# Side-chain substitutions in a minibinder against Candida bS6m

The target, small ribosomal subunit protein bS6m from Candida: MYYELFAIARITDPLNTAKEATKIASTVGKLILNNRGIIRDITSLGAKPLPQIISKEQERHFQGYHFIIGFDSSPNVQTQLLRTLRRDPRILRSSIMKHDLTHNLNPGTTIEQALRATK

The starting minibinder, 91 residues long: SDYEDYEKLSDEEYEKALDELEKLLEELEKSGDDEKFDKFFNLFSKVLRRHVNPLFEDFFFDREEFREEFRKDPKSFLKMFREQVKYFKNQ

All structures and binding effects described here were computed, and none was measured.

The site spanned a target helix, including Ala21, Ala25, Lys30 and Leu33, the loop bearing Arg36, and the strand from Ile38 to Gly46. Binder His51 and Asn53 hydrogen-bonded to that strand's backbone, while the binder's loop residues Phe56, Phe59 and Phe61 lay between strand and helix. Binder helices 3 and 4 covered the area around target Lys30, Leu33 and Ile39. Each design was compared with the incumbent, the best so far, beginning with the starting sequence.

## 1. E65D

E65D was predicted to be helpful and gave a new incumbent. In binder helix 3, both glutamate and aspartate formed a salt bridge with target Lys30. The contacts did not explain the gain, though the shorter side chain may have lost less freedom on pairing.

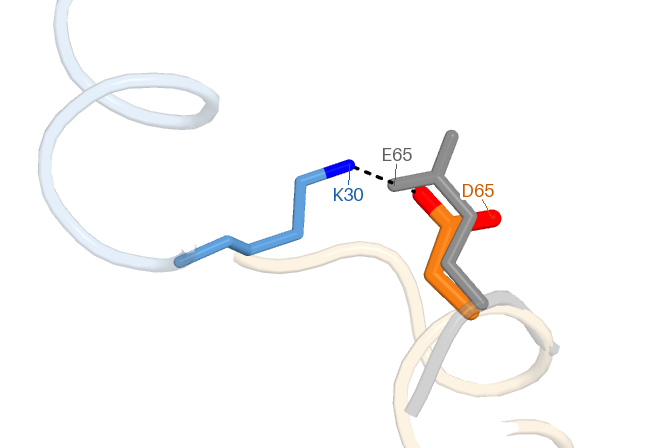
E65D beside target Lys30, with the old side chain gray, the new one orange and target residues blue, as in all close-ups. In every panel, a dashed line is a polar contact in that particular model; the text counts only contacts that most of the models share.

## 2. L48Y + F56W + F88W

L48Y + F56W + F88W was predicted to be very harmful, leaving no reliable binding pose. Binder Leu48 and Phe88 had only grazed the target, but Phe56 had nestled among target Ala21, Thr22, Ala25, Ile42, Ser44, Tyr65 and Phe67. Tryptophan may have overfilled that pocket, although all three side chains grew at once.

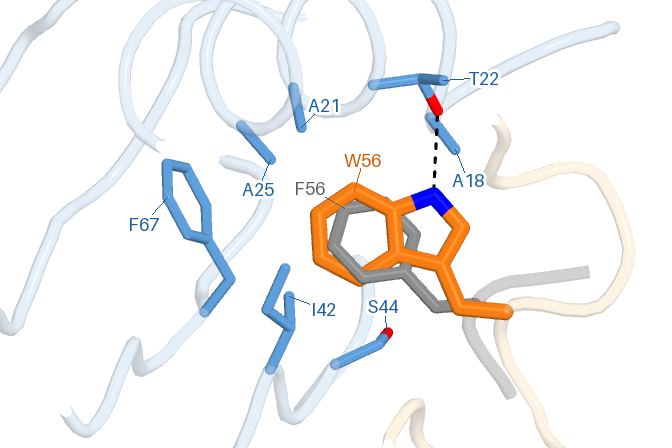
F56W with target Ala18, Ala21, Thr22, Ala25, Ile42, Ser44 and Phe67.

## 3. D65N

On its own, D65N was predicted to be severely harmful, and the binder could not be placed with confidence. Asparagine is about the size of aspartate but cannot form its salt bridge with target Lys30. Since both acids had been tolerated, negative charge probably mattered here at this stage.

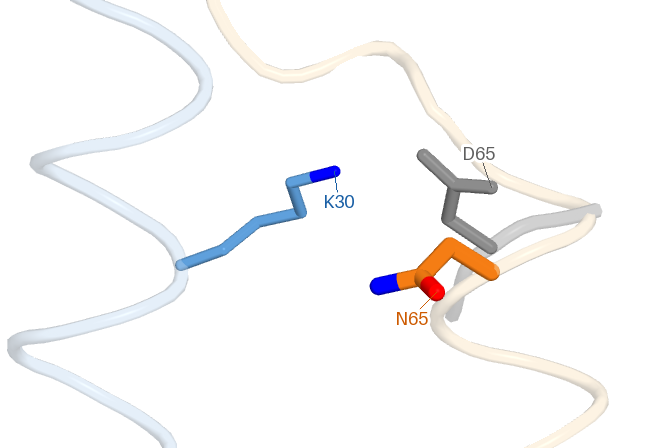
D65N and target Lys30, with the variant laid onto the earlier design's pose.

## 4. N53D + F59L + F61I

N53D + F59L + F61I was predicted to do great harm, with no dependable pose. In the binder loop, Asn53 had hydrogen-bonded to the backbone of target Ile42 and Ser44. Binder Phe59 had covered target Ala25, Ser26 and Ile42, and Phe61 had stretched from target Ser26 to Ile39. Either a new charge beside the strand or the loss of broad rings could have been responsible.

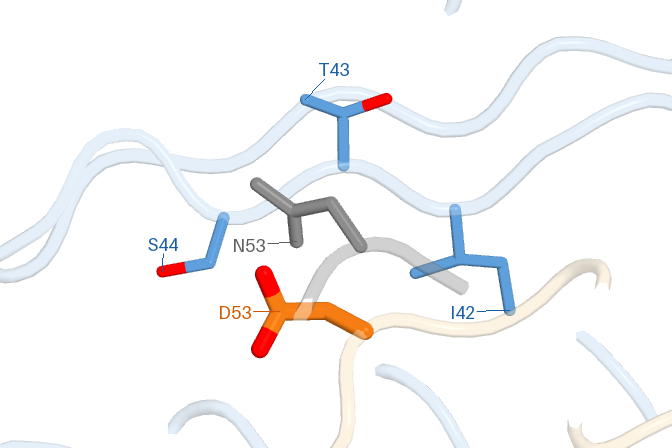
N53D with target Ile42, Thr43 and Ser44.

## 5. F60E + E69D + K79D

F60E + E69D + K79D was predicted to be helpful, and this design became the incumbent. In binder helix 3, Glu69 had brushed target Asn34, whereas Asp69 formed a salt bridge with target Lys30. Binder position 60 gave up its backbone hydrogen bond to target Ser26, Phe61 lost contact with target Leu33, and position 79 had no lasting contact before or after. The new bridge and added negative charge plausibly suited this basic patch, but no substitution was tested alone.

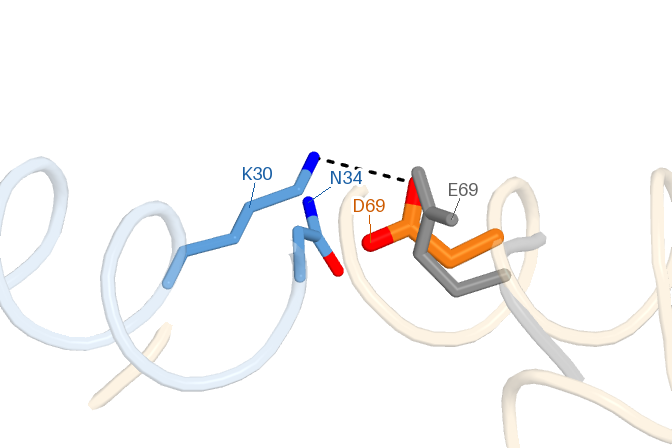
E69D with target Lys30 and Asn34.

## 6. S10N + S76E + F81M + E83D

The next design, S10N + S76E + F81M + E83D, was predicted to be helpful and replaced the incumbent. In binder helix 4, Ser76 had made no stable contact and Glu83 had skimmed target Ile38; now Glu76 and Asp83 both formed salt bridges with target Arg36. Binder Met81 rested on target Leu33 as phenylalanine had, and position 10 stayed out of the interface.

Elsewhere in the binder, Phe61 regained target Leu33, Met80 packed against target Arg36, and Asp65 traded its salt bridge with target Lys30 for a backbone hydrogen bond. Pairing with the arginine was a likely benefit, though the credit belonged to the whole set.

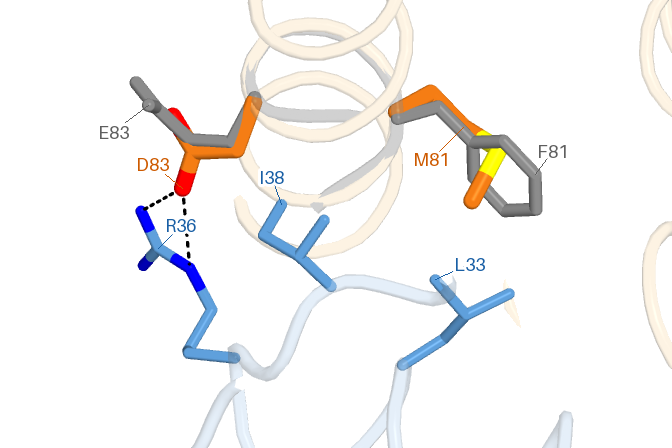
F81M and E83D with target Leu33, Arg36 and Ile38.

## 7. F56Y

F56Y was predicted to be harmful, so the incumbent stayed. The tyrosine in the binder loop hydrogen-bonded to the backbone of target Ala21 and Thr22 and reached target Tyr65, but no longer packed against target Ala21 or Phe67. The new bonds apparently did not repay the cost of burying a hydroxyl and shifting the ring in a largely nonpolar pocket.

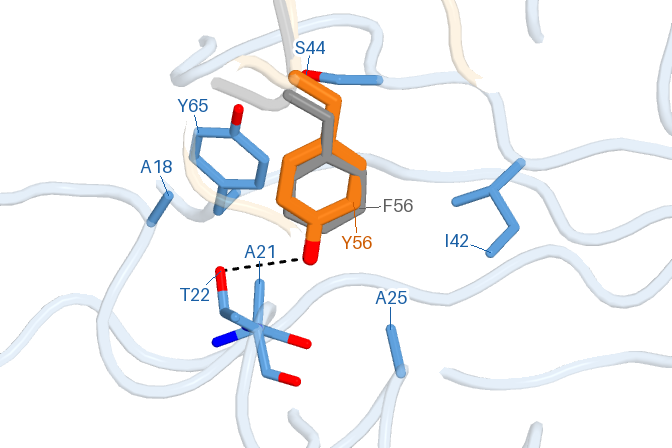
F56Y with target Ala18, Ala21, Thr22, Ala25, Ile42, Ser44 and Tyr65.

## 8. H51K + M81G + Q84I

H51K + M81G + Q84I was predicted to be highly harmful, and the binder adopted a different pose. Binder Lys51 lost the histidine's hydrogen bonds to the backbone of target Arg40 and Ile42, and Gly81 had no side chain to cover target Leu33. Binder Ile84 lay against target Ile38 and Asp72, its side chain unable to replace the glutamine's hydrogen bond to the target Ile39 backbone. Those strand bonds had probably helped hold the binder in register.

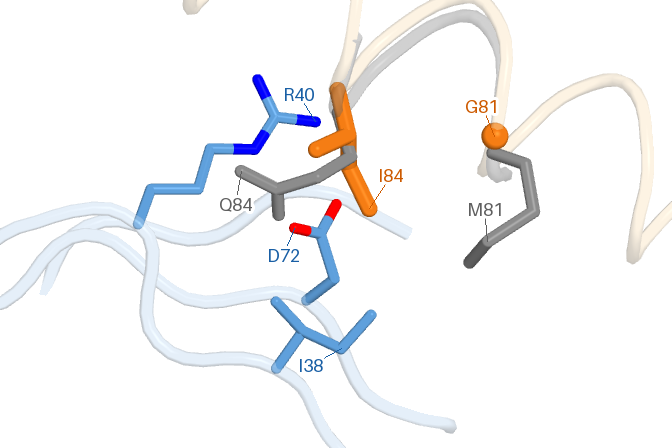
Q84I and M81G with target Ile38, Arg40 and Asp72, the old binder laid onto the new pose.

## 9. F61M + E76D + F88D

For F61M + E76D + F88D, the predicted effect was very harmful. Binder Met61 kept target Gly29 and Lys30 but lost Ser26, Leu33 and Ile39, suggesting that a flexible chain could not replace the flat ring. Binder Asp76 preserved the salt bridge with target Arg36, while Asp88 lost a marginal contact with target Ile39. Binder helix 2 gained some packing, but the loop's hold on target Ala25, Ser44 and Leu45 loosened.

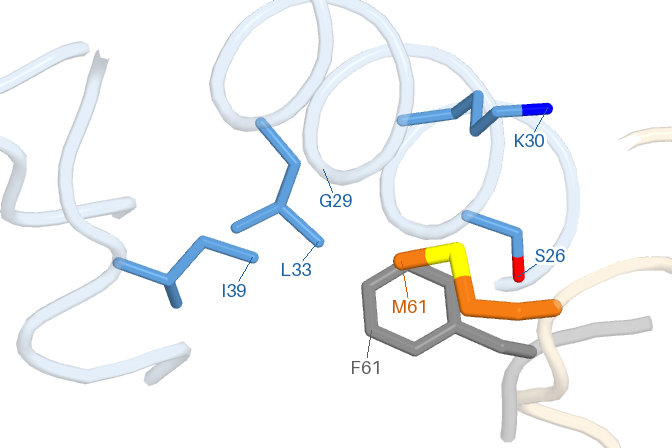
F61M with target Ser26, Gly29, Lys30, Leu33 and Ile39.

## 10. V52T + F66M + M81F

V52T + F66M + M81F was predicted to be harmful. Binder Thr52 still touched target Ile42, and the restored Phe81 still covered target Leu33. The clearest loss was in binder helix 3, where Phe66 had lain across target Lys30 and Leu33 and methionine only grazed the lysine. That thinner cover may explain the decline, though the other substitutions could have contributed.

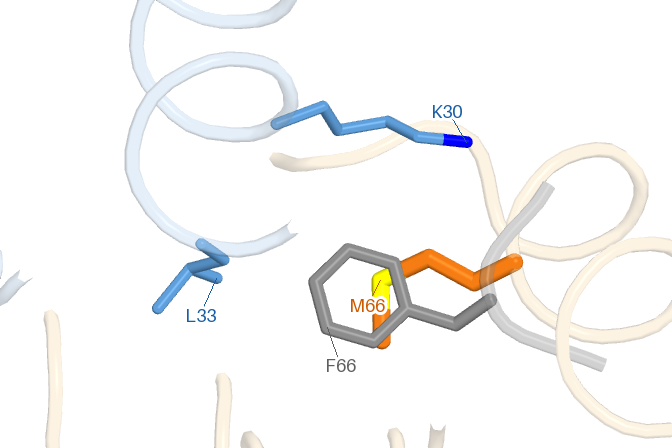
F66M with target Lys30 and Leu33.

## 11. F56H + F66L + F88Y

F56H + F66L + F88Y was predicted to be strongly harmful. The smaller, more polar His56 of the binder made no lasting target contact, and Leu66 kept target Lys30 but lost Leu33. Binder Tyr88 gained a hydrogen bond to the target Ile39 backbone, while Asn53 let go of target Ser44. Emptying the nonpolar pocket was probably the major cost.

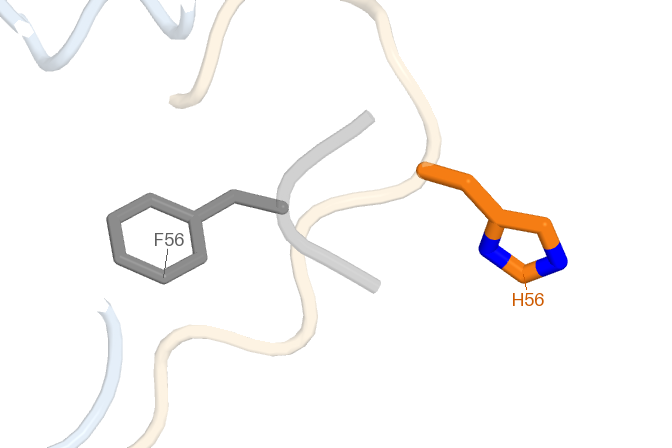
F56H, with the old binder laid onto the new pose and no target residue close enough to be drawn.

## 12. F61W + D83L + Q84M + Y87E

F61W + D83L + Q84M + Y87E was predicted to be very harmful and yielded no trustworthy pose. It enlarged the binder ring lying over target Gly29 and removed the side chains that had bonded to target Arg36 and the Ile39 backbone. It also replaced binder Tyr87, which had rested on target Ile38 and Arg40. With so much altered, no single cause could be identified.

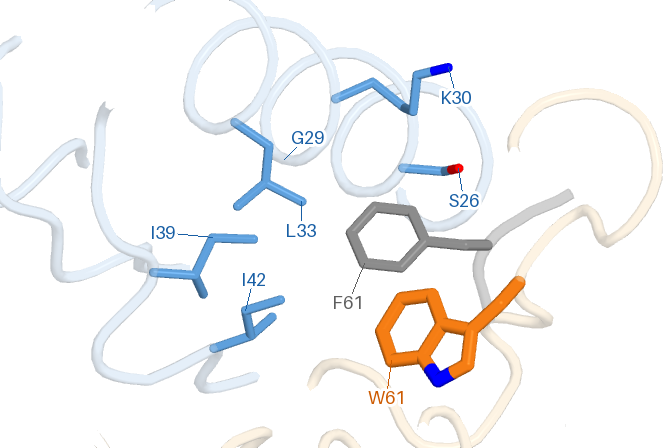
F61W with target Ser26, Gly29, Lys30, Leu33, Ile39 and Ile42, the variant laid onto the earlier design's pose.

## 13. D69M + Q84A + Y87F

Great harm was predicted for D69M + Q84A + Y87F, whose pose remained unresolved. Binder Met69 could not form a salt bridge with target Lys30, and Ala84 lacked the glutamine's reach toward target Leu33 and the Ile39 backbone. Binder Phe87 retained a ring, so the first two losses seemed the likelier causes.

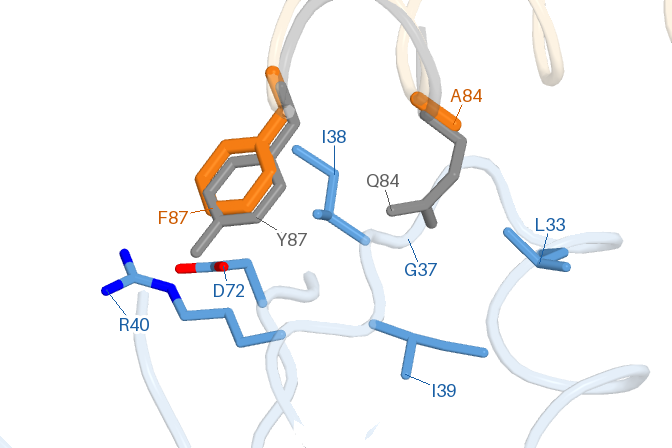
Y87F and Q84A with target Leu33, Gly37, Ile38, Ile39, Arg40 and Asp72.

## 14. D79N + M80L + D83R

D79N + M80L + D83R was predicted to be harmless, ranking about level with the incumbent, which was kept. In binder helix 4, Asn79 remained peripheral and Leu80 packed against target Asn34 and Arg36 as methionine had. Binder Arg83 replaced the salt bridge to target Arg36 with packing and a hydrogen bond to its backbone. Binder Asp69 gained a hydrogen bond to target Asn34, while Met81 lost target Leu33. The bridge from position 83 thus appeared replaceable.

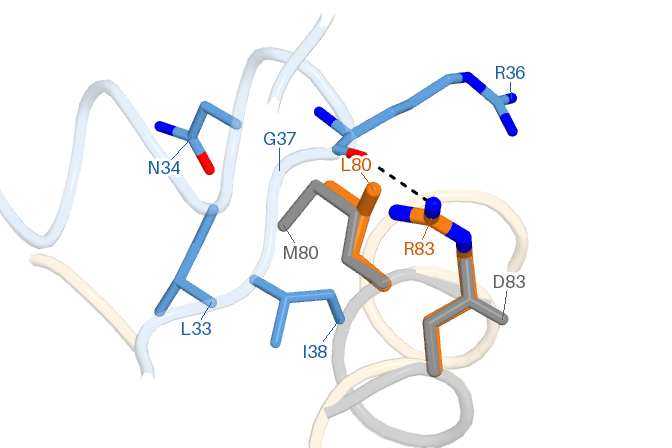
M80L and D83R with target Leu33, Asn34, Arg36, Gly37 and Ile38.

## 15. H51Y + N53T + F61L + M81D

H51Y + N53T + F61L + M81D was predicted to be severely harmful, with no credible placement on the target. Binder His51 and Asn53, which had bonded along the target strand, were both replaced, and the ring at 61 was removed. Binder Asp81 also put a charge where methionine had met the nonpolar target Leu33. Any of these could have undermined the interface.

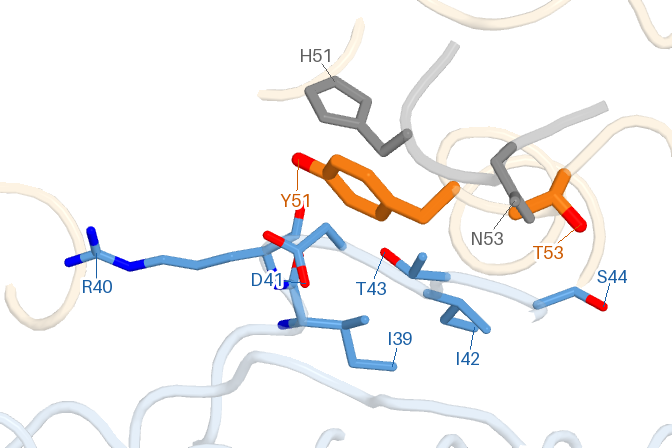
H51Y and N53T with target Ile39, Arg40, Asp41, Ile42, Thr43 and Ser44.

## 16. V52S + L55R + E76P

V52S + L55R + E76P was predicted to be very harmful. In the binder loop, Ser52 kept little of valine's contact with target Ile42, and Arg55 lost leucine's packing against target Ser44 and Leu45. Binder Pro76 lost the salt bridge with target Arg36 and may have strained helix 4. Binder His51 also lost its bond to target Arg40, and a restored bridge from Asp65 to target Lys30 evidently did not compensate.

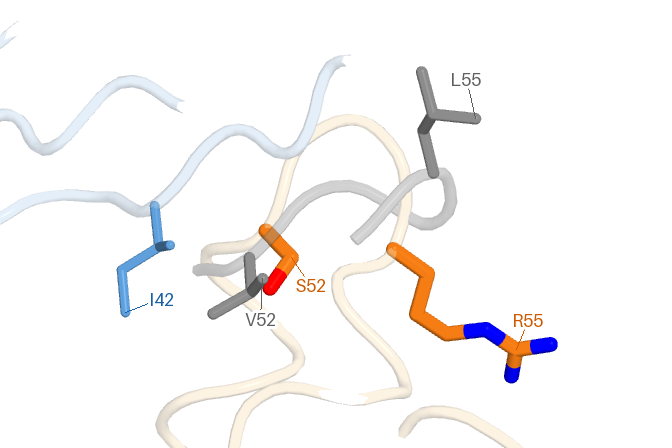
L55R and V52S with target Ile42, the old binder laid onto the new pose.

## 17. D58H + D79Y + F88S

The prediction for D58H + D79Y + F88S was harmful. All three binder positions had been peripheral: His58 still brushed target Thr22, Ser88 left target Ile39, and Tyr79 now packed against target Arg36. Binder Met80 and Asp83 lost their contacts with that arginine, and Met81 lost target Leu33. The tyrosine may have displaced better partners.

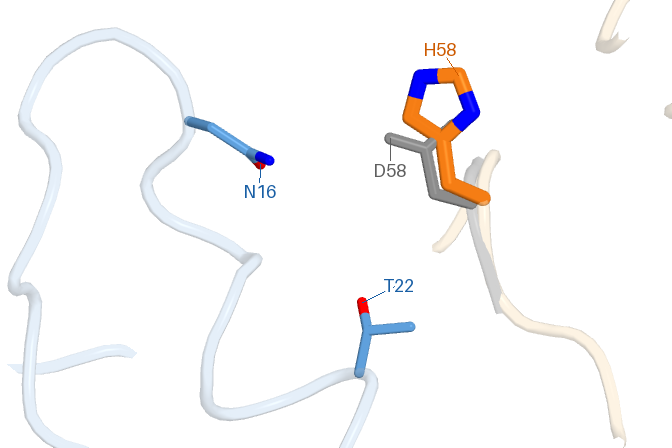
D58H with target Asn16 and Thr22.

## 18. V52D + F61T + F66L + Y87E

V52D + F61T + F66L + Y87E was predicted to be highly harmful, and no convincing pose emerged. It placed a charge where binder Val52 had met target Ile42, and removed the binder rings that had covered target Lys30, Leu33, Ile38 and Ile39. The combined loss of nonpolar surface was a plausible cause.

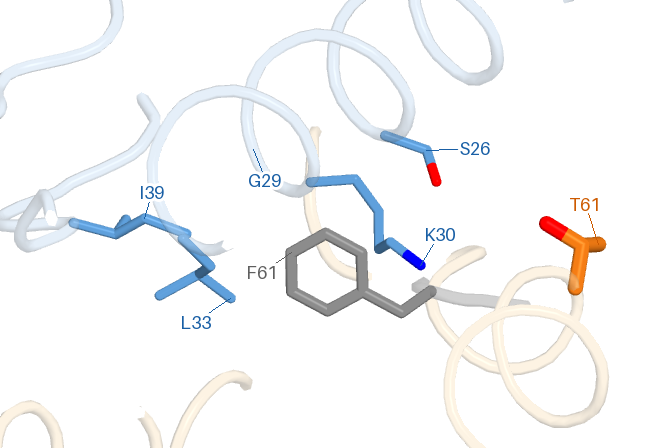
F61T with target Ser26, Gly29, Lys30, Leu33 and Ile39, the variant laid onto the earlier design's pose.

## The final incumbent

The best design overall was design 6, carrying S10N + F60E + E65D + E69D + S76E + K79D + F81M + E83D. It was predicted to bind far better than the starting minibinder, with a confidently modelled interface.

Its sequence: SDYEDYEKLNDEEYEKALDELEKLLEELEKSGDDEKFDKFFNLFSKVLRRHVNPLFEDFEFDREDFREDFRKDPKEFLDMMRDQVKYFKNQ

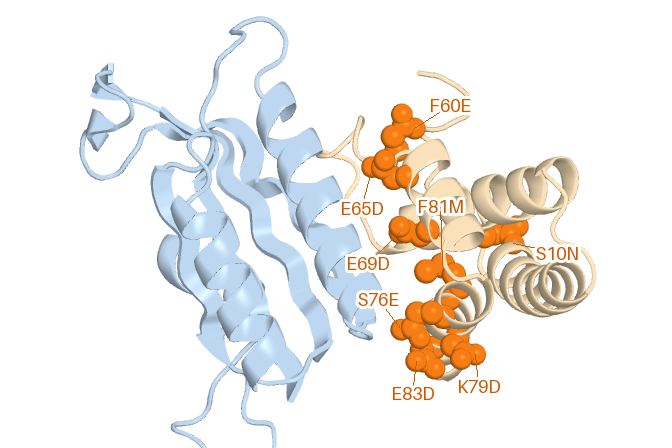
The final complex, with the target pale blue, the binder pale orange and side chains that differ from the start shown as orange spheres.

## What this target wants from a binder

The predictions favored phenylalanine at binder position 56, in the pocket between target Ala25 and Ile42, where even an added hydroxyl was harmful. They also favored keeping binder Phe59, Phe61 and Phe66 along the target helix, with nonpolar side chains at 52, 55, 80 and 81 and the Tyr87 ring over target Ile38 and Arg40. Binder His51, Asn53 and Gln84 supplied the hydrogen bonds to the target strand's backbone. Evidence for all these positions except 56 came from combined substitutions.

Around this core, the predictions favored acids: aspartate at binder positions 65 and 69 near target Lys30, and glutamate at 76 facing target Arg36, with more latitude at 83. They disfavored neutralizing the partners of target Lys30, replacing the central phenylalanines, putting charges on nonpolar contacts, and giving up hydrogen bonds to the strand.